# A nanobody against a DUF6984 domain

A tryptophan on a beta strand, with hydrophobic and acidic neighbours, marks this site on a DUF6984 domain-containing protein from Betaproteobacteria.

Target sequence: MRTLLDDEIPLLRRLLVLGGRQERTDHLLIEPLADGGMGSFRIGEFAAVRKLGYTAAEVHFSDADGILVTAVLNVDTQDQLFEVDVWKVDFSSLQRWPIEGAMASVPSSPLLLRTGSPPSEL

Starting nanobody: QVQLQESGGGLVQAGGSLRLSCAASGSISIIRSMGWYRQAPGKQRELVAVILGTLIQYADSVKGRFTISRDNAKNTVYLQMDSLRPEDTAVYYCNAIVYSSRFVGYWGQGTQVTVSS

Folding the sequences together gives this model.
């Protein structure tokens, strides 16, 4: 476990703002996840069983190689920050953490119809 | 669970066109992304085109020649491949990314595209 690196902070700070969260970043403990170097990390206490509660925010940005990346902030069932989950669309390693202003929020819009629910008009 | 069914592959002359289809079906899921990847013999699987929400990413090697599109009424994405080259010869795989607790990927069986010179 470690604190955030300076390069990691802009992403989490943007996700916190978009998710309506007030947590400070300067003392958070994180653990990088084994995701092939795409940059995902778990946040906070690891000693107890924790369950995903909800996704608070999502952003996208372009990596240094121009490839699209999406990242989400997850919150656990006890309303504590849980993880940042990162997916680069070609599945390669993240080359550069984004800076403030280089990220856009992702609107909540399904790509395909949700099964088991009436379809939304697009 | 999401199942993906690809179709539309085959043999075509260089300069020709093909249209691939990938239909998604299965249990209750929210699909965040669908796309196409390809693998030539002896090479790693590589991105071709992906739709993520309203955003589209193409590989540089296919930009301007290939077009990804979707039909939400049919839970289907398409890859229109124009100006085909022998270097486009590969197995083309459909991928869907479902978001539940993490990003989870599902893959189709693949469809062979062969471009003869």
């Amino acid at each position: 476990m470690r604190t955030l690196l300076d390069d990691e902070i802009p992403l989490l700070r943007r996700l916190l703002v978009l998710g309506g969260r007030q947590e400070r970043t300067d003392h958070l403990l994180i653990e990088p996840l084994a995701d092939g170097g795409m940059g995902s990390f778990r946040i906070g206490e690891f000693a107890a069983v924790r369950k995903l509660g909800y996704t608070a925010a999502e952003v996208h940005f372009s990596d240094a190689d121009g490839i699209l990346v999406t990242a989400v902030l997850n919150v656990d069932t006890q309303d504590q920050l849980f993880e940042v989950d990162v997916w680069k669309v070609d599945f390669s390693s993240l080359q550069r953490w984004p800076i403030e202003g280089a990220m856009a929020s992702v609107p909540s819009s399904p790509l395909l119809l949700r099964t088991g629910s009436p379809p939304s008009e697009l | 669970q999401v199942q993906l069914q690809e179709s539309g592959g085959g043999l075509v002359q260089a300069g020709g066109s093909l249209r691939l289809s990938c239909a998604a079906s299965g249990s209750i899921s929210i699909i965040r992304s669908m796309g196409w990847y390809r693998q030539a013999p002896g090479k790693q699987r590589e991105l071709v085109a992906v739709i993520l929400g309203t955003l589209i990413q193409y590989a540089d090697s296919v930009k301007g020649r290939f077009t990804i599109s979707r039909d939400n009424a049919k839970n289907t994405v398409y890859l229109q491949m124009d100006s085909l080259r022998p270097e486009d010869t590969a197995v083309y795989y459909c991928n869907a990314i479902v978001y539940s607790s993490r990003f989870v990927g599902y893959w189709g069986q693949g469809t062979q595209v062969t471009v003869s010179s």

All structures and effects on binding here are computed, not measured. Numbering is sequential along each chain, not an antibody scheme.

Initially, the binder's Ser33, Leu52, Ile97 and Phe103, drawn from its three CDR loops, surround that tryptophan, the target's Trp87. Each variant mutates the best binder so far, called the template, and is compared with it.

## CDR contacts around the target's Trp87 and Phe91

Is predicted binding stronger or weaker with serine 29 to glutamate and leucine 55 to glutamine?

About equal, so the template stays. In CDR1, position 29 loses its backbone hydrogen bond to target Thr115. In CDR2, Gln55 still rests against target Leu68 and now hydrogen-bonds to His60. The changes may cancel, or both may matter little.

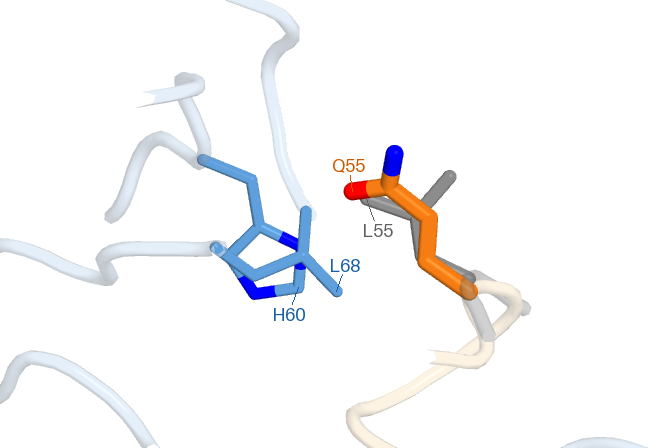
Leucine 55 to glutamine, old side chain gray and new orange, with target His60 and Leu68 in blue. In every panel, a dashed line is a polar contact in that particular model; only those that persist from model to model count as bonds in the text.

Which way does binding move with leucine 55 to glycine and isoleucine 97 to glutamate?

Sharply downward, in the prediction. Glycine gives up most contact with target Leu68, while CDR3's Glu97 puts a charge against target Trp87, and the pose shifts. Either loss of hydrophobic surface could be responsible.

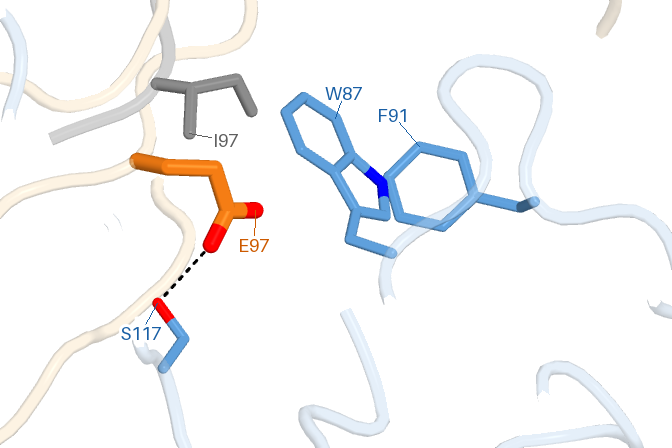
Isoleucine 97 to glutamate, with target Trp87, Phe91 and Ser117.

Imagine isoleucine 51 to asparagine with asparagine 95 to phenylalanine. How would affinity compare?

It is predicted to be far lower. Previously, binder Ile51 has no lasting target contact and Asn95 only grazes target Phe91. The variant cannot be placed reliably, so contacts offer no explanation.

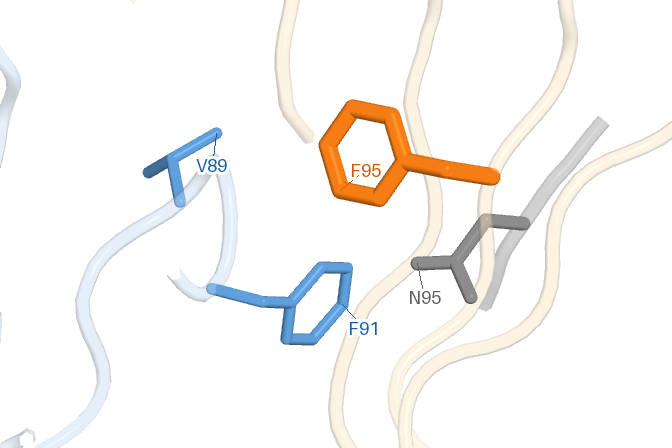
Asparagine 95 to phenylalanine, with target Val89 and Phe91.

Does isoleucine 97 to valine gain or lose affinity?

It gains predicted affinity and becomes the template. Valine keeps the contact with target Trp87 and, in a shifted pose, also reaches Phe91, as does binder Asn95. A side chain one carbon smaller, yet still hydrophobic, may let CDR3 settle better against these rings.

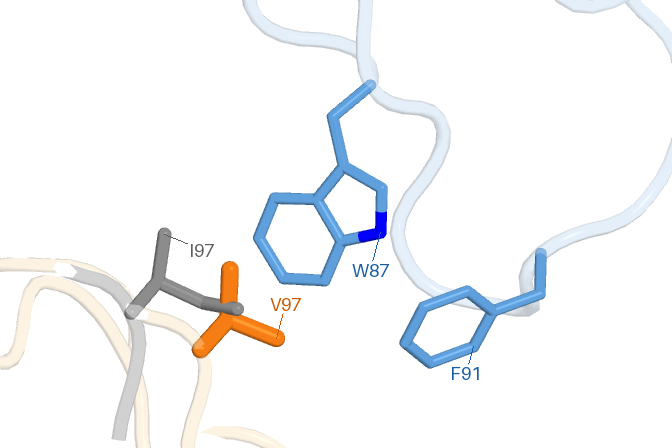
Isoleucine 97 to valine, with target Trp87 and Phe91.

Stronger or weaker: asparagine 95 to leucine with phenylalanine 103 to histidine?

Stronger, as modelled, and both mutations are carried forward. Leu95 offers target Phe91 a nonpolar partner in place of an amide. His103 gives up phenylalanine's contacts with target Thr70, Val72 and Val86, but stays against Trp87 and hydrogen-bonds to Asp85 through both backbone and side chain. The pose shifts, and this variant alone cannot divide the credit.

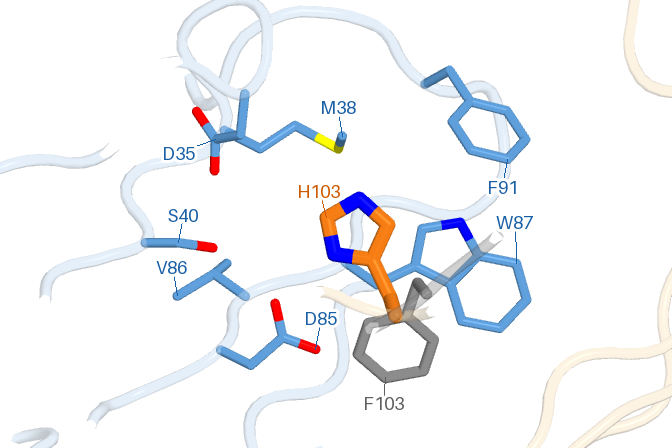
Phenylalanine 103 to histidine, with target residues including Asp85, Val86 and Trp87.

## The CDR3 tip and its surroundings

In which direction does serine 100 to glutamine move binding?

Predicted binding falls steeply. The backbone hydrogen bond from Ser100 to target Asn74 disappears, and glutamine finds no stable partner. The binder shifts, losing Tyr37's packing against target Phe91. This turn may lack room for a longer side chain.

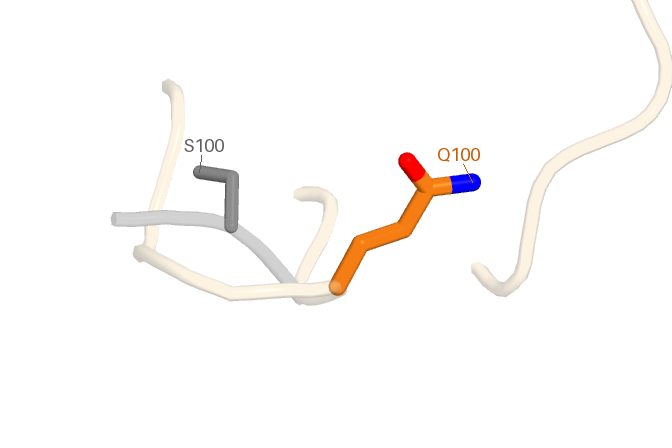
Serine 100 to glutamine, with the old binder laid onto the new pose and no target residue near enough to draw.

How would affinity compare after valine 50 to tryptophan and serine 100 to tyrosine?

It is computed to be far lower. In CDR2, Trp50 adds target Leu68 and Trp87 to valine's contact with Val89. Tyr100 trades the bond to target Asn74 for the target's tail, Gly116 to Pro119. The pose shifts and binder Ser33 leaves target Trp87, suggesting that the added bulk displaces more useful contacts.

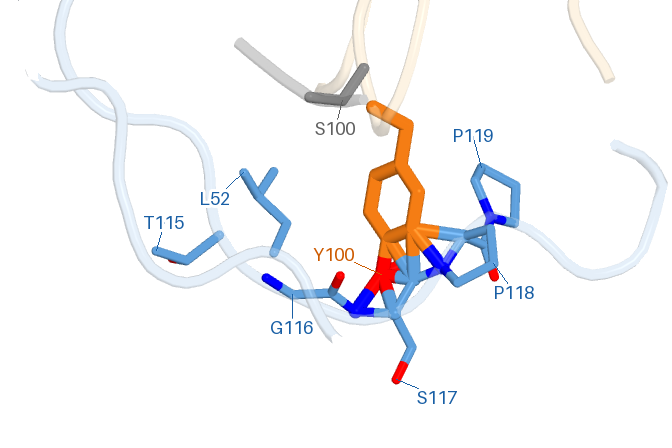
Serine 100 to tyrosine, with target Leu52 and Thr115 through Pro119.

Is affinity gained or lost with tyrosine 99 to glutamine and serine 101 to tyrosine?

Much predicted affinity is lost. Tyr99 lies against target Thr55 and hydrogen-bonds to Glu58, whereas glutamine only brushes Val72 and Asp85. Tyr101 keeps serine's bond to target Glu83 and adds contacts with the target's Arg42, Leu52 and Phe82. Losing the ring at 99 may outweigh these additions, though neither mutation is isolated.

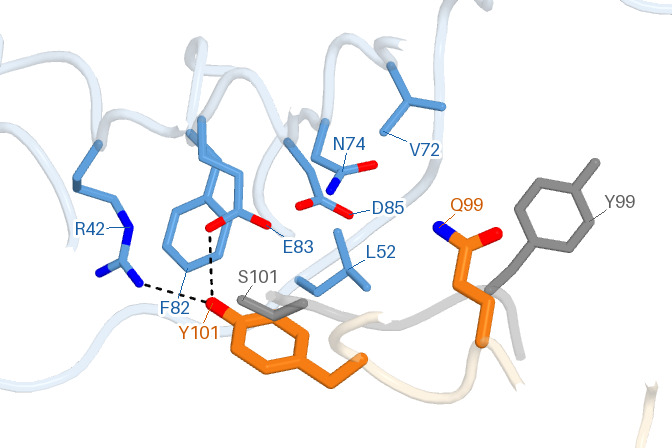
Tyrosine 99 to glutamine and serine 101 to tyrosine, with target residues including Arg42, Val72, Glu83 and Asp85.

Do isoleucine 30 to leucine and tyrosine 99 to tryptophan make binding stronger or weaker?

Weaker, by prediction. As the pose shifts, binder position 30 moves from target Leu112 to Leu122. Trp99 meets target Thr115 instead of Thr55 and Glu58, hinting that an aromatic ring alone cannot replace tyrosine and its hydroxyl.

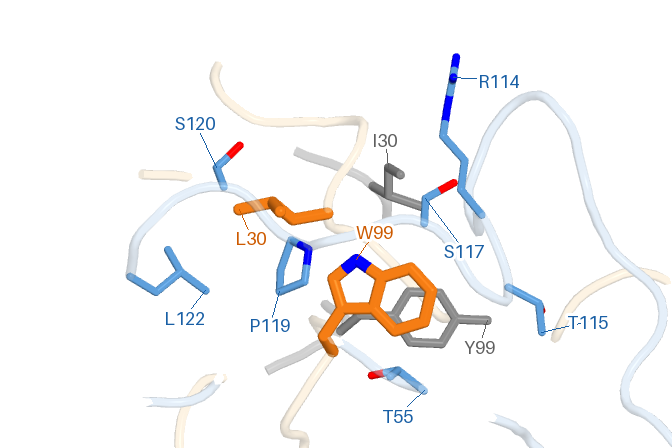
Isoleucine 30 to leucine and tyrosine 99 to tryptophan, with target residues including Thr55, Thr115 and Leu122.

## The strand face near the target's Glu58

Where does binding go with serine 33 to lysine and threonine 54 to proline?

Downward, as computed. Lys33 still touches target Trp87 and forms a salt bridge with Glu58, while position 54 loses a faint contact with target Pro107. The pose shifts and binder Arg32 loses its hydrogen bond to target Thr70, so lysine may be competing with its neighbour. Proline could also distort CDR2.

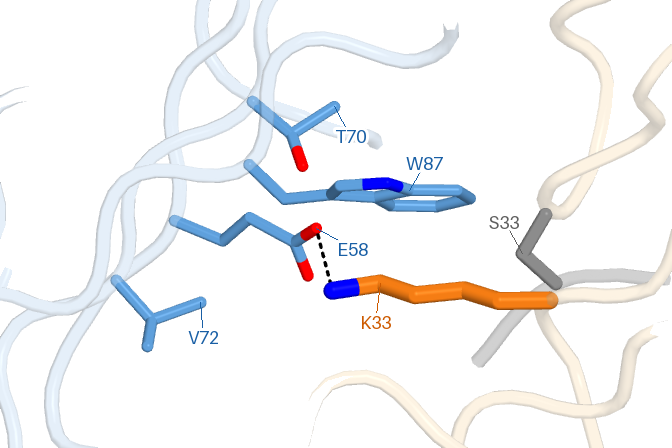
Serine 33 to lysine, with target Glu58, Thr70, Val72 and Trp87.

Suppose the mutations are serine 33 to tyrosine and serine 101 to tyrosine. How does affinity compare?

Expected affinity is lower. Tyr33 stays on target Trp87 and hydrogen-bonds to Glu58, but Tyr101 loses serine's bond to target Glu83. In the shifted pose, binder Arg32 again parts from target Thr70. The new bond apparently does not repay these losses.

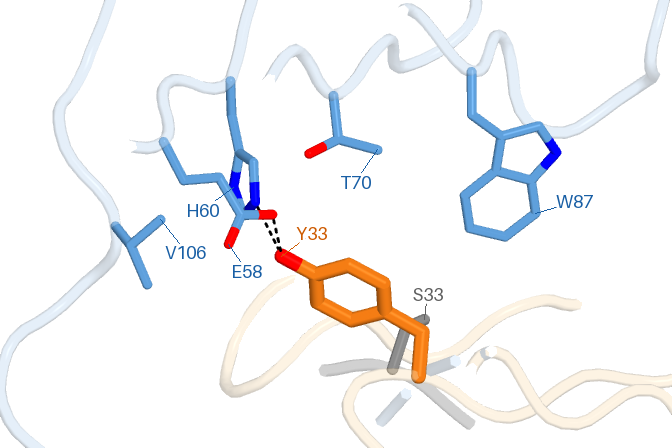
Serine 33 to tyrosine, with target residues including Glu58, Thr70 and Trp87.

Does serine 33 to valine alone gain or lose affinity?

It loses predicted affinity. Valine touches target Trp87 as serine does, but binder Leu52 leaves target Leu68, and binder His103 no longer packs against target Asp85. Even modest bulk here may unsettle the neighbours.

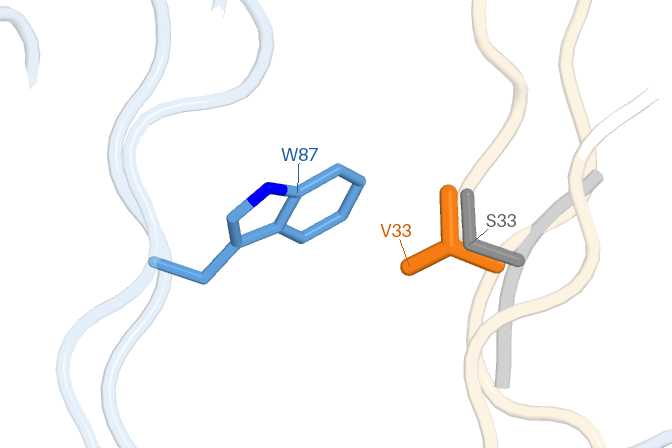
Serine 33 to valine, with target Trp87.

Is binding stronger or weaker with valine 50 to phenylalanine?

Far weaker, as modelled. The ring keeps valine's contact with target Val89 and reaches Trp87, but binder Ser33 loses that tryptophan and binder Tyr99 loses its bond to target Glu58. Like tryptophan earlier, phenylalanine seems too large for this space.

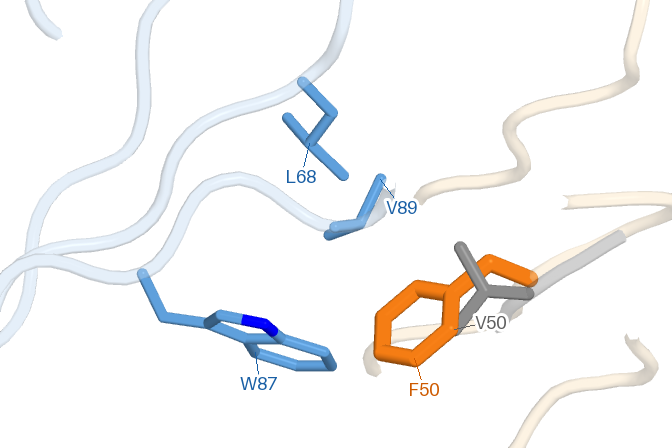
Valine 50 to phenylalanine, with target Leu68, Trp87 and Val89.

## The polar patch around the target's Asn74 and Glu83

Which way does serine 100 to leucine take binding?

Far downward, in the prediction. The backbone bond to target Asn74 vanishes, and the shifted framework loses Tyr37's packing against target Phe91 and Leu47's against target Asp90. Polar, aromatic and aliphatic replacements all lose the Asn74 bond, which points to size as the likely problem.

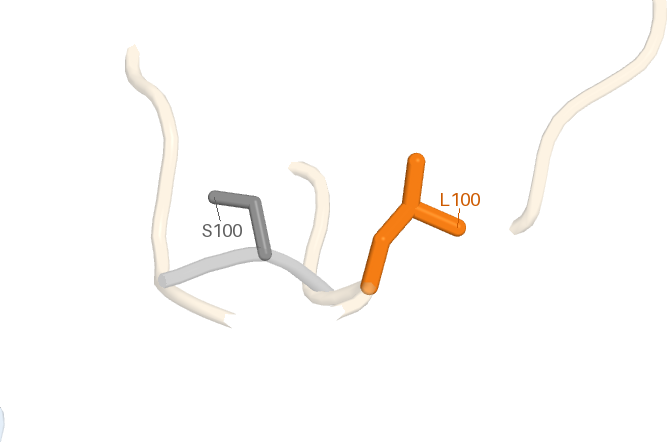
Serine 100 to leucine, with the old binder laid onto the new pose and no target residue within drawing range.

How would a variant differing only by arginine 32 to asparagine compare?

Its predicted affinity is far lower. Arginine reaches from CDR1 to form a salt bridge with target Glu58 and a hydrogen bond with Thr70. Asparagine makes neither, presumably because it lacks both the length and the positive charge.

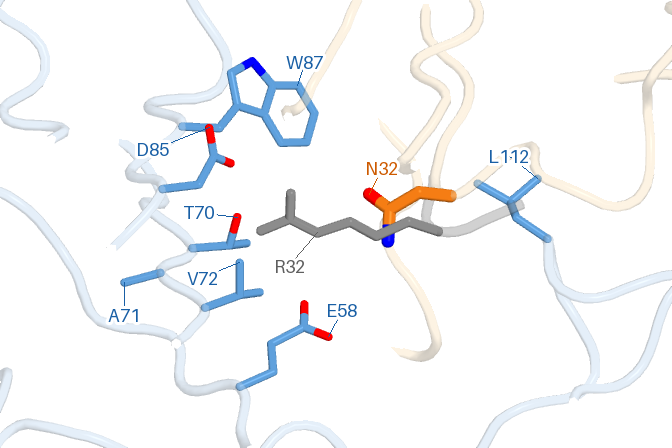
Arginine 32 to asparagine, with target residues including Glu58, Thr70 and Asp85.

Do glycine 26 to asparagine and arginine 102 to glutamine gain or lose affinity?

They gain predicted affinity, and both join the template. Position 26 loses its glancing contacts with target Leu113 and Thr115 as the pose shifts. Gln102 keeps the contact with target Leu33 and the backbone bond to Glu83, but drops arginine's bond to Ala34. These contacts do not explain the gain, although removing a positive charge near target Arg42 might help.

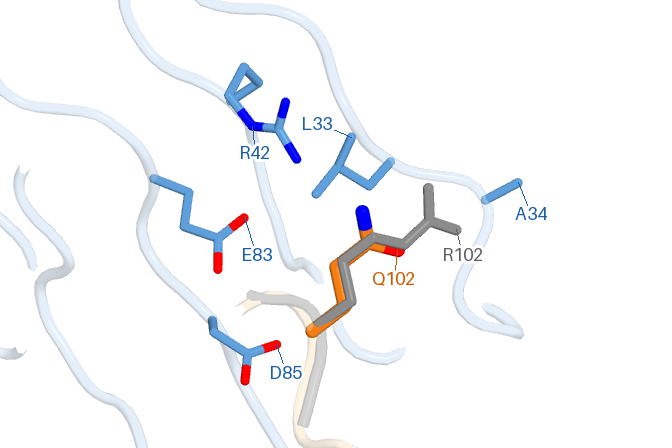
Arginine 102 to glutamine, with target Leu33, Ala34, Arg42, Glu83 and Asp85.

## The flanks of CDR3

Stronger or weaker: isoleucine 28 to leucine with leucine 95 to tyrosine?

Weaker, as computed. Binder position 28 has no consistent target contact either way. Tyr95 adds target Trp87 to leucine's contact with Phe91. It may crowd these rings, though an effect of Leu28 on CDR1 cannot be excluded.

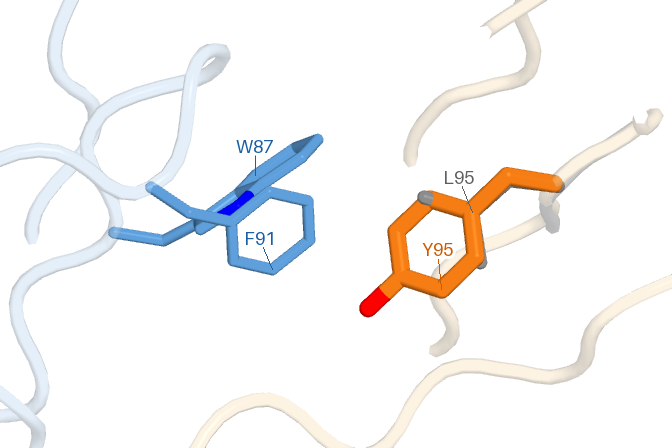
Leucine 95 to tyrosine, with target Trp87 and Phe91.

In which direction does histidine 103 to phenylalanine move binding?

Predicted binding drops sharply. Phenylalanine spreads over target Thr70, Val72 and Val86 again but forfeits the hydrogen bonds to Asp85. The pose shifts, breaking binder Arg32's links to target Thr70 and Asp85. This reversal isolates position 103 and suggests that, in this template, pairing with the acid matters more than broad hydrophobic contact.

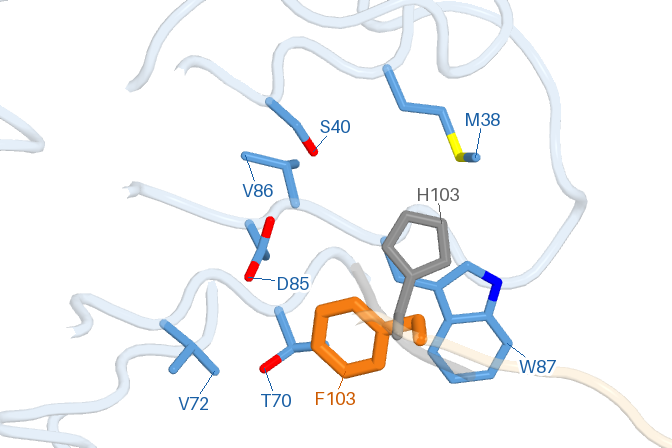
Histidine 103 to phenylalanine, with target residues including Thr70, Val72, Asp85 and Trp87.

## The whole interface

The best design combines glycine 26 to asparagine, asparagine 95 to leucine, isoleucine 97 to valine, arginine 102 to glutamine and phenylalanine 103 to histidine. It is predicted to bind far better than the starting nanobody, with a confidently modelled interface.

Final sequence: QVQLQESGGGLVQAGGSLRLSCAASNSISIIRSMGWYRQAPGKQRELVAVILGTLIQYADSVKGRFTISRDNAKNTVYLQMDSLRPEDTAVYYCLAVVYSSQHVGYWGQGTQVTVSS

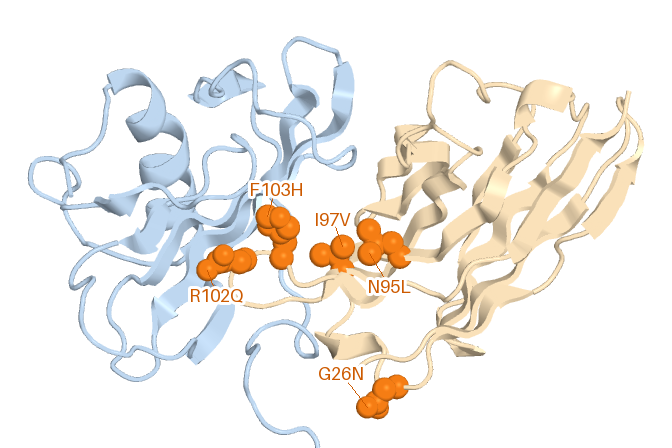
The final complex, target pale blue and binder pale orange, with side chains that differ from the start as orange spheres.

What does this target want from a binder?

Around the target's Trp87, Val89 and Phe91, the predictions favor compact binder side chains: Ser33 and the aliphatic Val50, Leu95 and Val97. Framework Tyr37 and Trp107 also meet target Phe91, while CDR2 covers target Leu68.

On the acidic side, they favor matched polar partners: a long, positive Arg32 for target Glu58 and Asp85, a hydrogen-bonding His103 for target Asp85, and probably Tyr99 for target Glu58. A small Ser100 appears to preserve the backbone bond to target Asn74, and binder position 102 needs no positive charge.

They disfavor extra bulk at binder positions 33, 50 and 100 and, less certainly, aromatics at 95 or an acid at 97. Added contacts tend not to improve predicted binding when they displace this network.